Biochemist: The target is GTP cyclohydrolase I from a marine metagenome.

Target sequence: MIIEKNISIRSHCEHHMAPIIGFAHVAYIPSKKVVGLSKLARVVEAFSKRLQTQERLTMQIAKTIMDVLQPRGVAVTIDAIHHCMTNRGIKKERATTITNYFLGAFKEDLSFQNRYLRYINKD

Starting minibinder: DPEREENELVLEDLLKAFSIVKGRLRRARRRGDEGAIRDAREWVRDVAAVARDFAREAGLEVELDVN

Computed backbone of the complex, before any changes:
């Protein structure tokens, strides 16, 4: 599997126009096509700039990679702070929201999911 | 110009994604599957918006038909 970690994302909450700031992690299992790492990050960033929910963003990235590269599987994780949710609390810590979307081999085989989750949780 | 060349390659992938979702909309219409038509139209609009925004920021021109 090919994994790109810590792709910076900046999006906006569709409800409050407040920033959603965090990271995307993307993995795919190549079949016929392999893409350069900067190009993959640029595609992710392009989707992240729209007003949308974090869950929909995660799904759209995964399905687009599946369509364009036709890999054996896709995994996408977004780990982001929603400023519209955190700005109401007067705490120094900021909670993150984590969303995952799995397609193909990652959806069908937990060994691929577990290997992926282990990799993205490494420092 | 490497930056412009990379922008054109990214846009090419976004346009490929648009072509794929347009194909889904055409097939859904031929089947008369109203649920699939609604879903595909939403996807066509979303992918078109992504491609248009990217092209605008990159100084590239696109023409996309979302209907």

Structural biologist: Every structure and binding outcome here is a computational prediction, not a measurement.

Biochemist: Do the swaps L9E and D39E make the binder stick better to the target?

Structural biologist: Yes, predicted binding improves, and both are kept. Position 9, on the binder's first helix, goes from grazing target K39 to grazing S38. Position 39, on its second helix, had no steady contact and now just reaches target K63. Such faint contacts don't explain the gain.

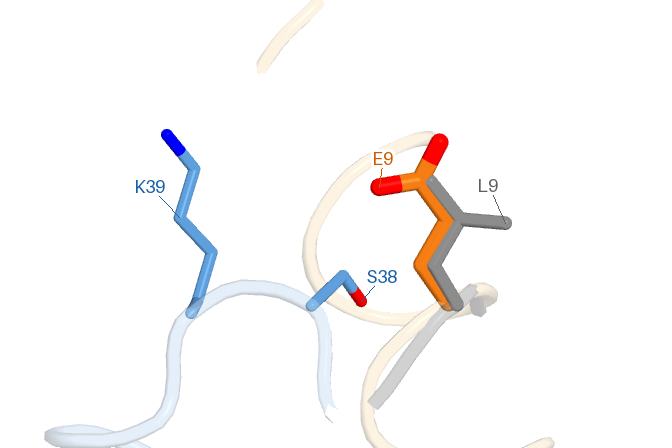
L9E near target S38 and K39, with the old side chain gray, the new one orange and target residues blue. Only one of the repeated predictions is pictured each time, with dashes for its possible hydrogen bonds; the description keeps to bonds found in a majority of the models.

Biochemist: Does adding D13F and I20V give better affinity?

Structural biologist: Yes, far better predicted affinity, so both carry forward. Binder D13 lay against target L37 and hydrogen-bonded to the S38 backbone. The phenylalanine instead nestles among target V35, V43, V68 and L69, while binder V20 keeps target D67 but lets go of V68. Covering that hydrophobic patch probably drives the gain, though the swaps come together.

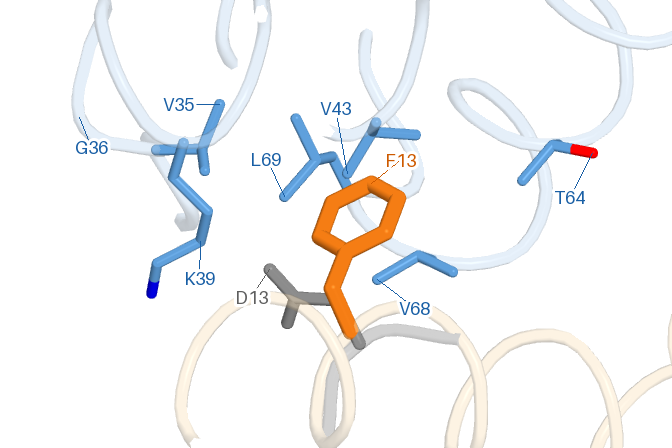
D13F with target V35, V43, V68 and L69.

Biochemist: What do N7E and K16I do to binding strength?

Structural biologist: Predicted strength is essentially unaffected, and neither is kept. Binder position 7 trades a hydrogen bond to target R42 for a salt bridge, and isoleucine rests on target V68 much as the lysine did. Both largely replace existing contacts.

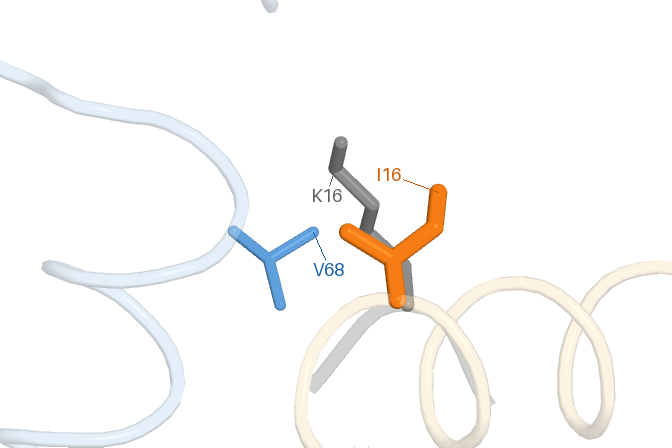
K16I beside target V68.

Biochemist: Is the candidate with E6M and V21A an improvement?

Structural biologist: Yes, a predicted improvement, making it the best design so far. Binder E6 had a hydrogen bond to target S38 and a salt bridge to R42. Methionine lies along both and K39, while binder E3 picks up an R42 salt bridge. A21 loses a faint touch on target D67. Lysine and arginine have greasy stems, so covering them while another residue pairs the charge may be what helps.

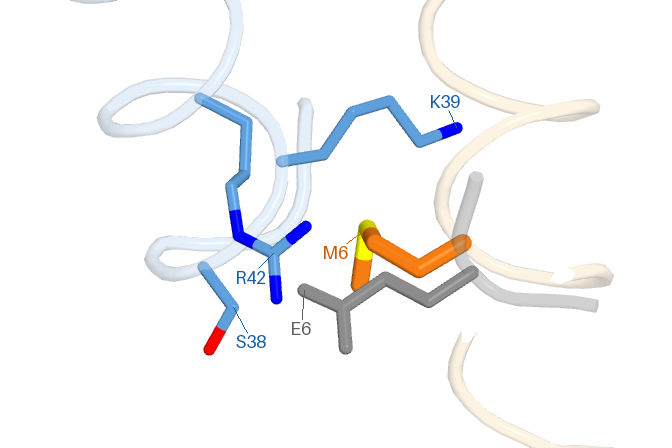
E6M with target S38, K39 and R42.

Biochemist: Do R24Q and W43R tighten binding?

Structural biologist: No, modelled binding stays roughly where it was, so we keep neither. Binder position 24 gives up its salt bridge to target D67, but the new R43 forms one. It also hydrogen-bonds to target T64 and keeps the tryptophan's contact with K63, though not Q60. The changes may offset each other.

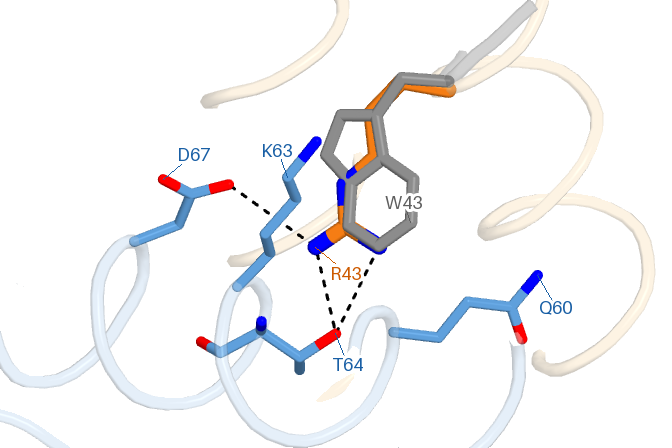
W43R with target Q60, K63, T64 and D67.

Biochemist: Do D46E and E57R give better affinity than the best design so far?

Structural biologist: No, about equal predicted affinity, and both are dropped. The longer binder E46 hydrogen-bonds to target Q60, which aspartate only brushed. Binder position 57 exchanges its salt bridge with target K49 for a hydrogen bond to that residue's backbone, suggesting the charge pair is replaceable.

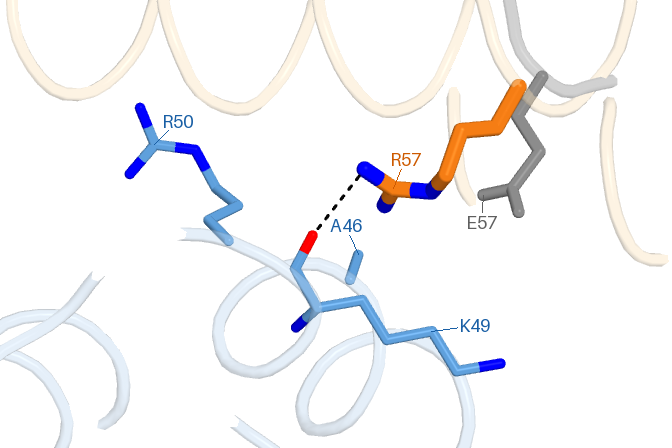
E57R near target A46, K49 and R50.

Biochemist: How do N7Q and F13W affect binding strength?

Structural biologist: It is predicted to be unaffected, so neither stays. Binder Q7 only skims target R42, like the asparagine. W13 keeps the phenylalanine's contacts, reaches target I65 and hydrogen-bonds to T64. The patch seems to accept a larger ring without rewarding it.

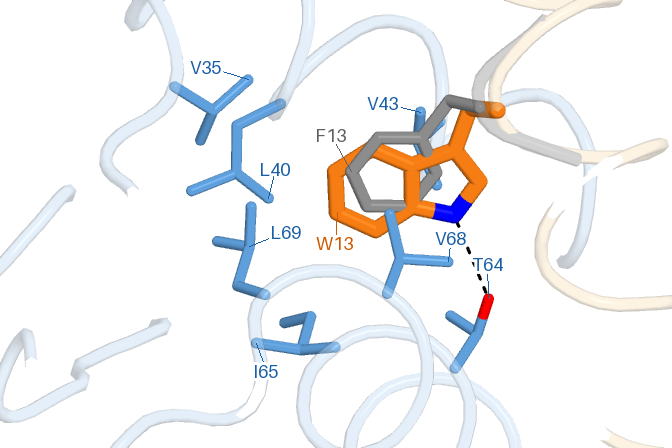
F13W among target V35, V43, T64, I65, V68 and L69.

Biochemist: Is the A17M and D53Y candidate an improvement?

Structural biologist: No, it's a large predicted step backward and is discarded. Binder A17 sat lightly against target T64 and V68, and binder D53 formed a salt bridge with target R50. The candidate can't be placed reliably on the target, so its contacts are unknown. Crowding at 17 or losing that charge pair are both plausible causes.

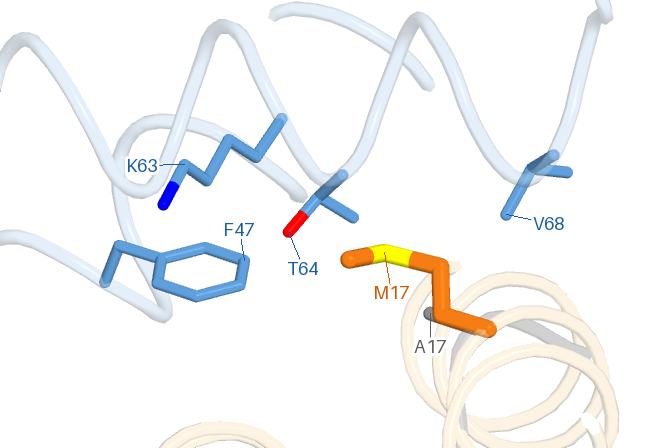
A17M laid onto the earlier design's pose, near target F47, K63, T64 and V68.

Biochemist: Do R24Q and F54I make it stick better?

Structural biologist: No, predicted binding holds about level, and neither is adopted. Binder Q24 hydrogen-bonds to target D67 in place of the salt bridge, and I54 sits more firmly on target A46 than the phenylalanine did. A neutral polar group appears sufficient at 24.

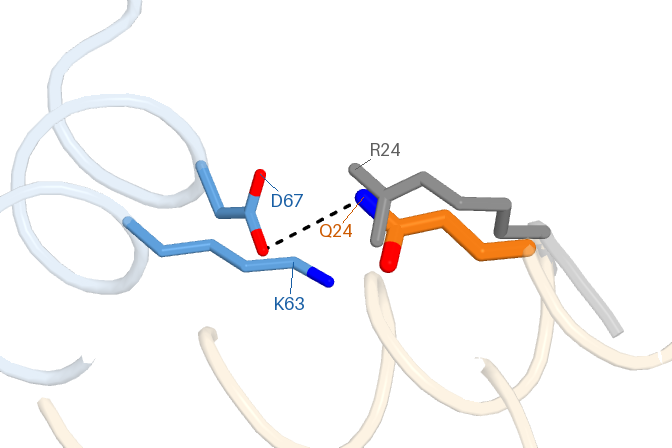
R24Q with target K63 and D67.

Biochemist: Do E39D and A49L raise affinity?

Structural biologist: No, computed affinity is about equal, so we leave them out. Neither acid at binder position 39 makes a steady contact. Binder A49 had a backbone hydrogen bond to target R50, which the leucine merely grazes, apparently at little cost.

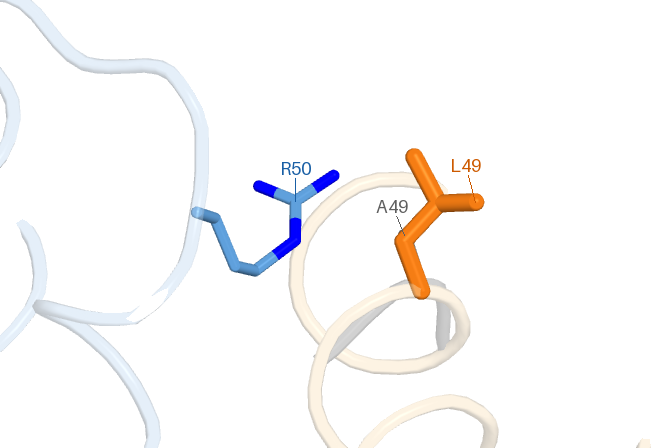
A49L beside target R50.

Biochemist: What is the impact of V10W and E57N?

Structural biologist: Predicted binding strength decreases sharply, and both are rejected. Binder W10 adds target K39 to the valine's contacts with R42 and V43, but binder M6 loses K39 and R42, and E3 loses its salt bridge. Binder N57 no longer holds target K49. Since the earlier candidate with E57R held level, I suspect the bulky ring displaces its neighbours.

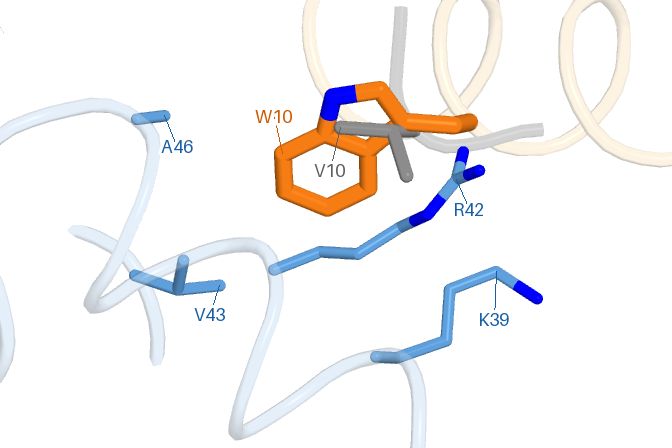
V10W with target K39, R42, V43 and A46.

Biochemist: Do F13N and R24L improve on the best design so far?

Structural biologist: No, they are a big step backward in the prediction, and neither stays. Binder N13 retains only V68 of the target's hydrophobic patch, and L24 loses target D67. A small polar side chain covers that patch poorly, which probably matters most, though the leucine may contribute.

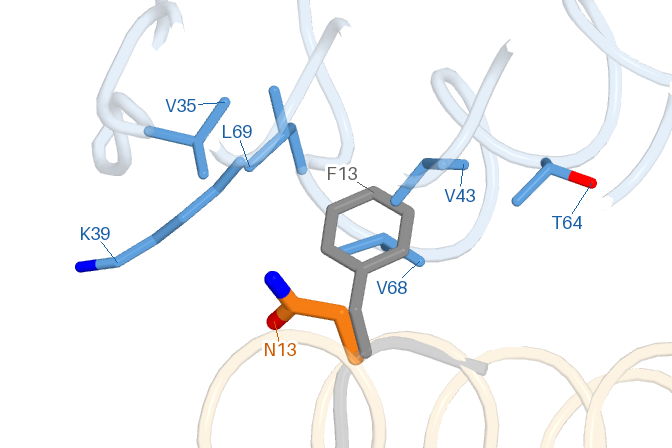
F13N with target V35, V43, T64, V68 and L69.

Biochemist: Do V50L and F54R help it stick?

Structural biologist: No, they make predicted binding much worse and are dropped. Binder L50 meets target A46, F47 and R50 as valine did. Binder position 54, which brushed target A46, now puts a positive charge near target K49. Repulsion is a likely cause, but binder L14 also loses target F47, so the leucine may disturb the fit.

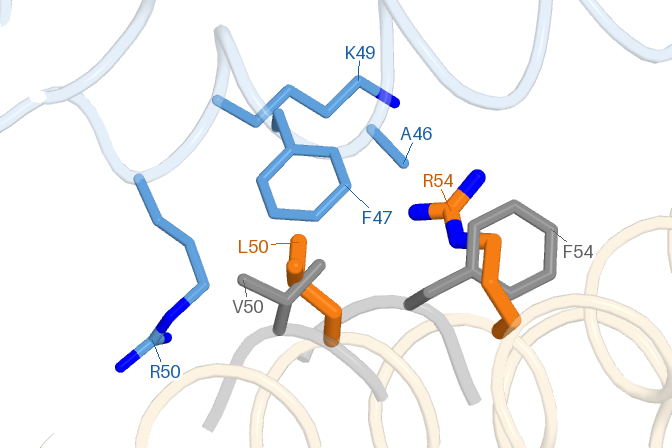
V50L and F54R with target A46, F47, K49 and R50.

Biochemist: Do E9K and E57Y give better affinity?

Structural biologist: No, predicted affinity is about equal, so the design is unchanged. Binder E9 and E57 had salt bridges to target K39 and K49 respectively, and their replacements make only glancing contact. Neither pair seems essential, perhaps because water competes for exposed charges.

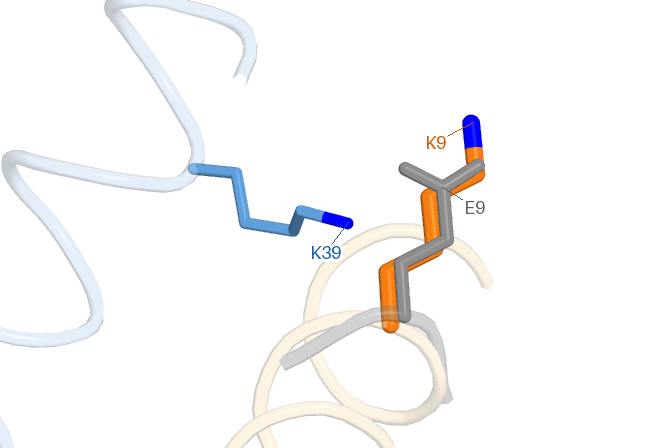
E9K beside target K39.

Biochemist: What happens to binding strength with E39L and A49V?

Structural biologist: It is unaffected in the model, and neither is retained. Binder position 39 still has no steady partner, and V49 leans on target R50 in place of the backbone hydrogen bond. Both positions look tolerant.

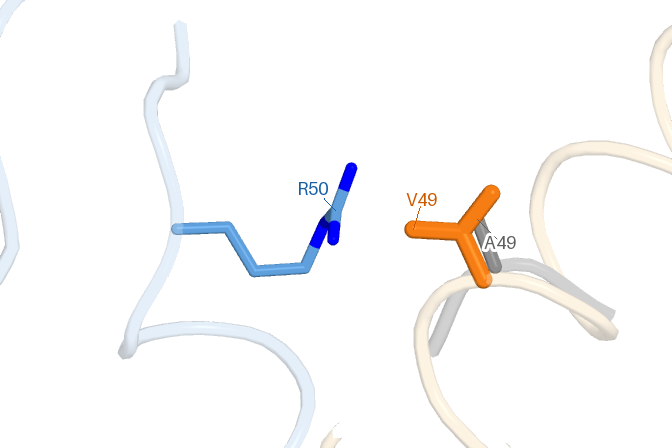
A49V beside target R50.

Biochemist: Is the F13A and V50I candidate an improvement?

Structural biologist: No, it's a large predicted step backward, so we set it aside. Binder A13 only skims target K39 and V68, leaving the phenylalanine's patch mostly uncovered. Binder I50 keeps target F47 and R50 but loses A46. This suggests position 13 needs bulk as well as hydrophobicity, although I50 may share the blame.

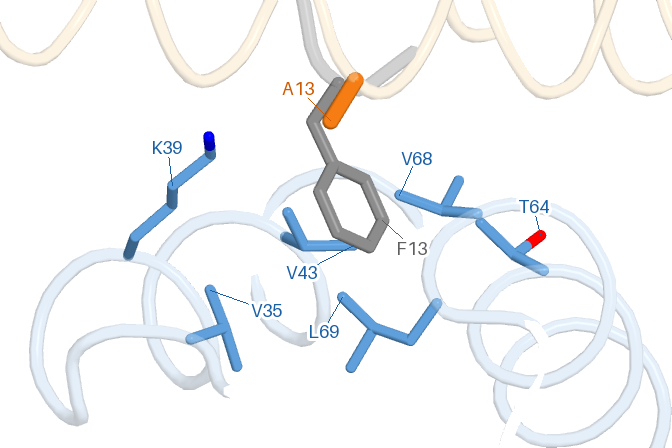
F13A with target V35, V43, T64, V68 and L69.

Biochemist: Do L14Y and K16D make it stick better?

Structural biologist: No, they make predicted binding worse, and both go. Binder Y14 keeps the leucine's contact with target F47, adds V43 and A46, and hydrogen-bonds to the V43 backbone. Binder D16 still touches target V68. Binder E9's salt bridge and A49's hydrogen bond disappear, but the contacts don't clearly explain the decline.

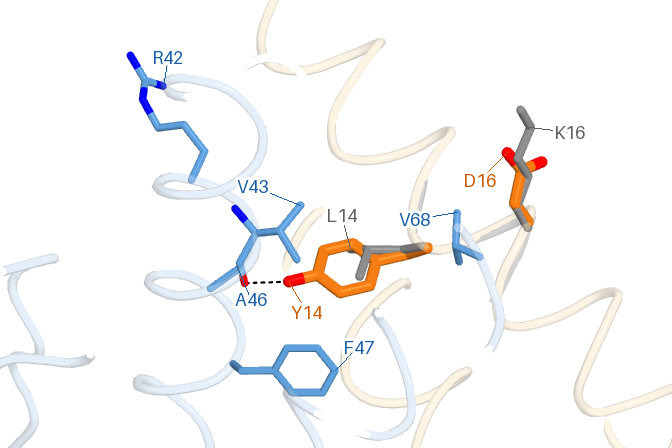
L14Y and K16D with target V43, A46, F47 and V68.

Biochemist: Do E9A and F13M give better affinity?

Structural biologist: No, about equal computed affinity, and neither is kept. Binder A9 still touches target K39, without the salt bridge. M13 contacts target K39, V43 and V68, reaching less of the patch than phenylalanine, yet apparently enough. An aromatic ring seems optional there.

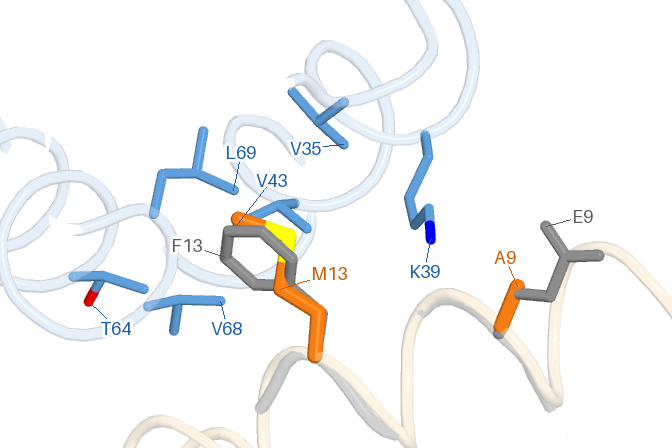
F13M and E9A with target V35, K39, V43, V68 and L69.

Biochemist: What do L14Y and V20P do to binding strength?

Structural biologist: Predicted strength decreases greatly, so both are rejected. Binder Y14 again extends from target F47 to V43 and A46, and P20 touches target D67 as valine did. Proline lacks the backbone hydrogen-bond donor a helix needs, so it may destabilize the first helix. Tyrosine is also suspect, since both candidates carrying it decline.

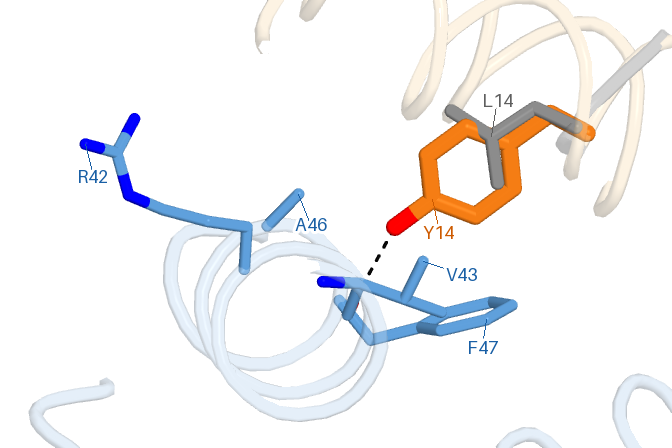
L14Y with target R42, V43, A46 and F47.

Biochemist: Which design is best overall?

Structural biologist: The one carrying E6M, L9E, D13F, I20V, V21A and D39E. It has a confidently modelled interface and is predicted to bind far better than the start.

Final sequence: DPEREMNEEVLEFLLKAFSVAKGRLRRARRRGDEGAIREAREWVRDVAAVARDFAREAGLEVELDVN

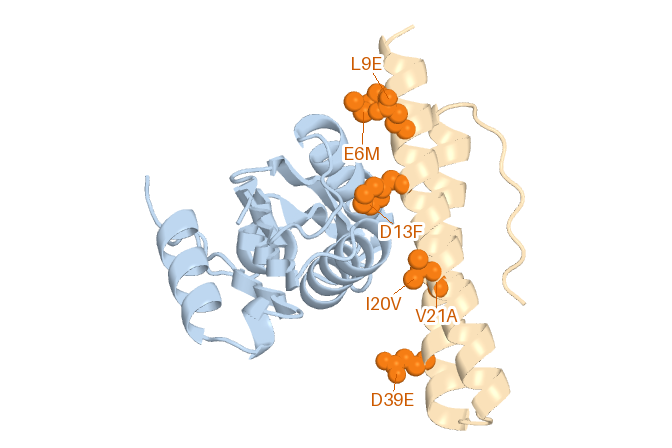
The final complex, with the target pale blue, the binder pale orange and side chains that differ from the start as orange spheres.

Biochemist: What does this target want from a binder?

Structural biologist: The predictions favor a large hydrophobic side chain at binder position 13, covering the target's patch around V43 and V68. Phenylalanine, tryptophan and methionine all serve. They also favor methionine at 6 along target K39 and R42, with binder E3 pairing with R42. Binder V10, L14 and V50 extend the nonpolar surface across target V43, A46 and F47 and look best left at their present size. Polar contacts complete the interface: binder D53 pairs with target R50, and target D67 accepts arginine or glutamine at 24 and tryptophan or arginine at 43. The salt bridges from binder positions 9 and 57 appear dispensable.

Because the swaps come in pairs, the cautions are inferences. The predictions argue against small residues at binder position 13, extra bulk at 10, 14 or 17, a positive charge at 54 beside target K49, and proline within the first helix.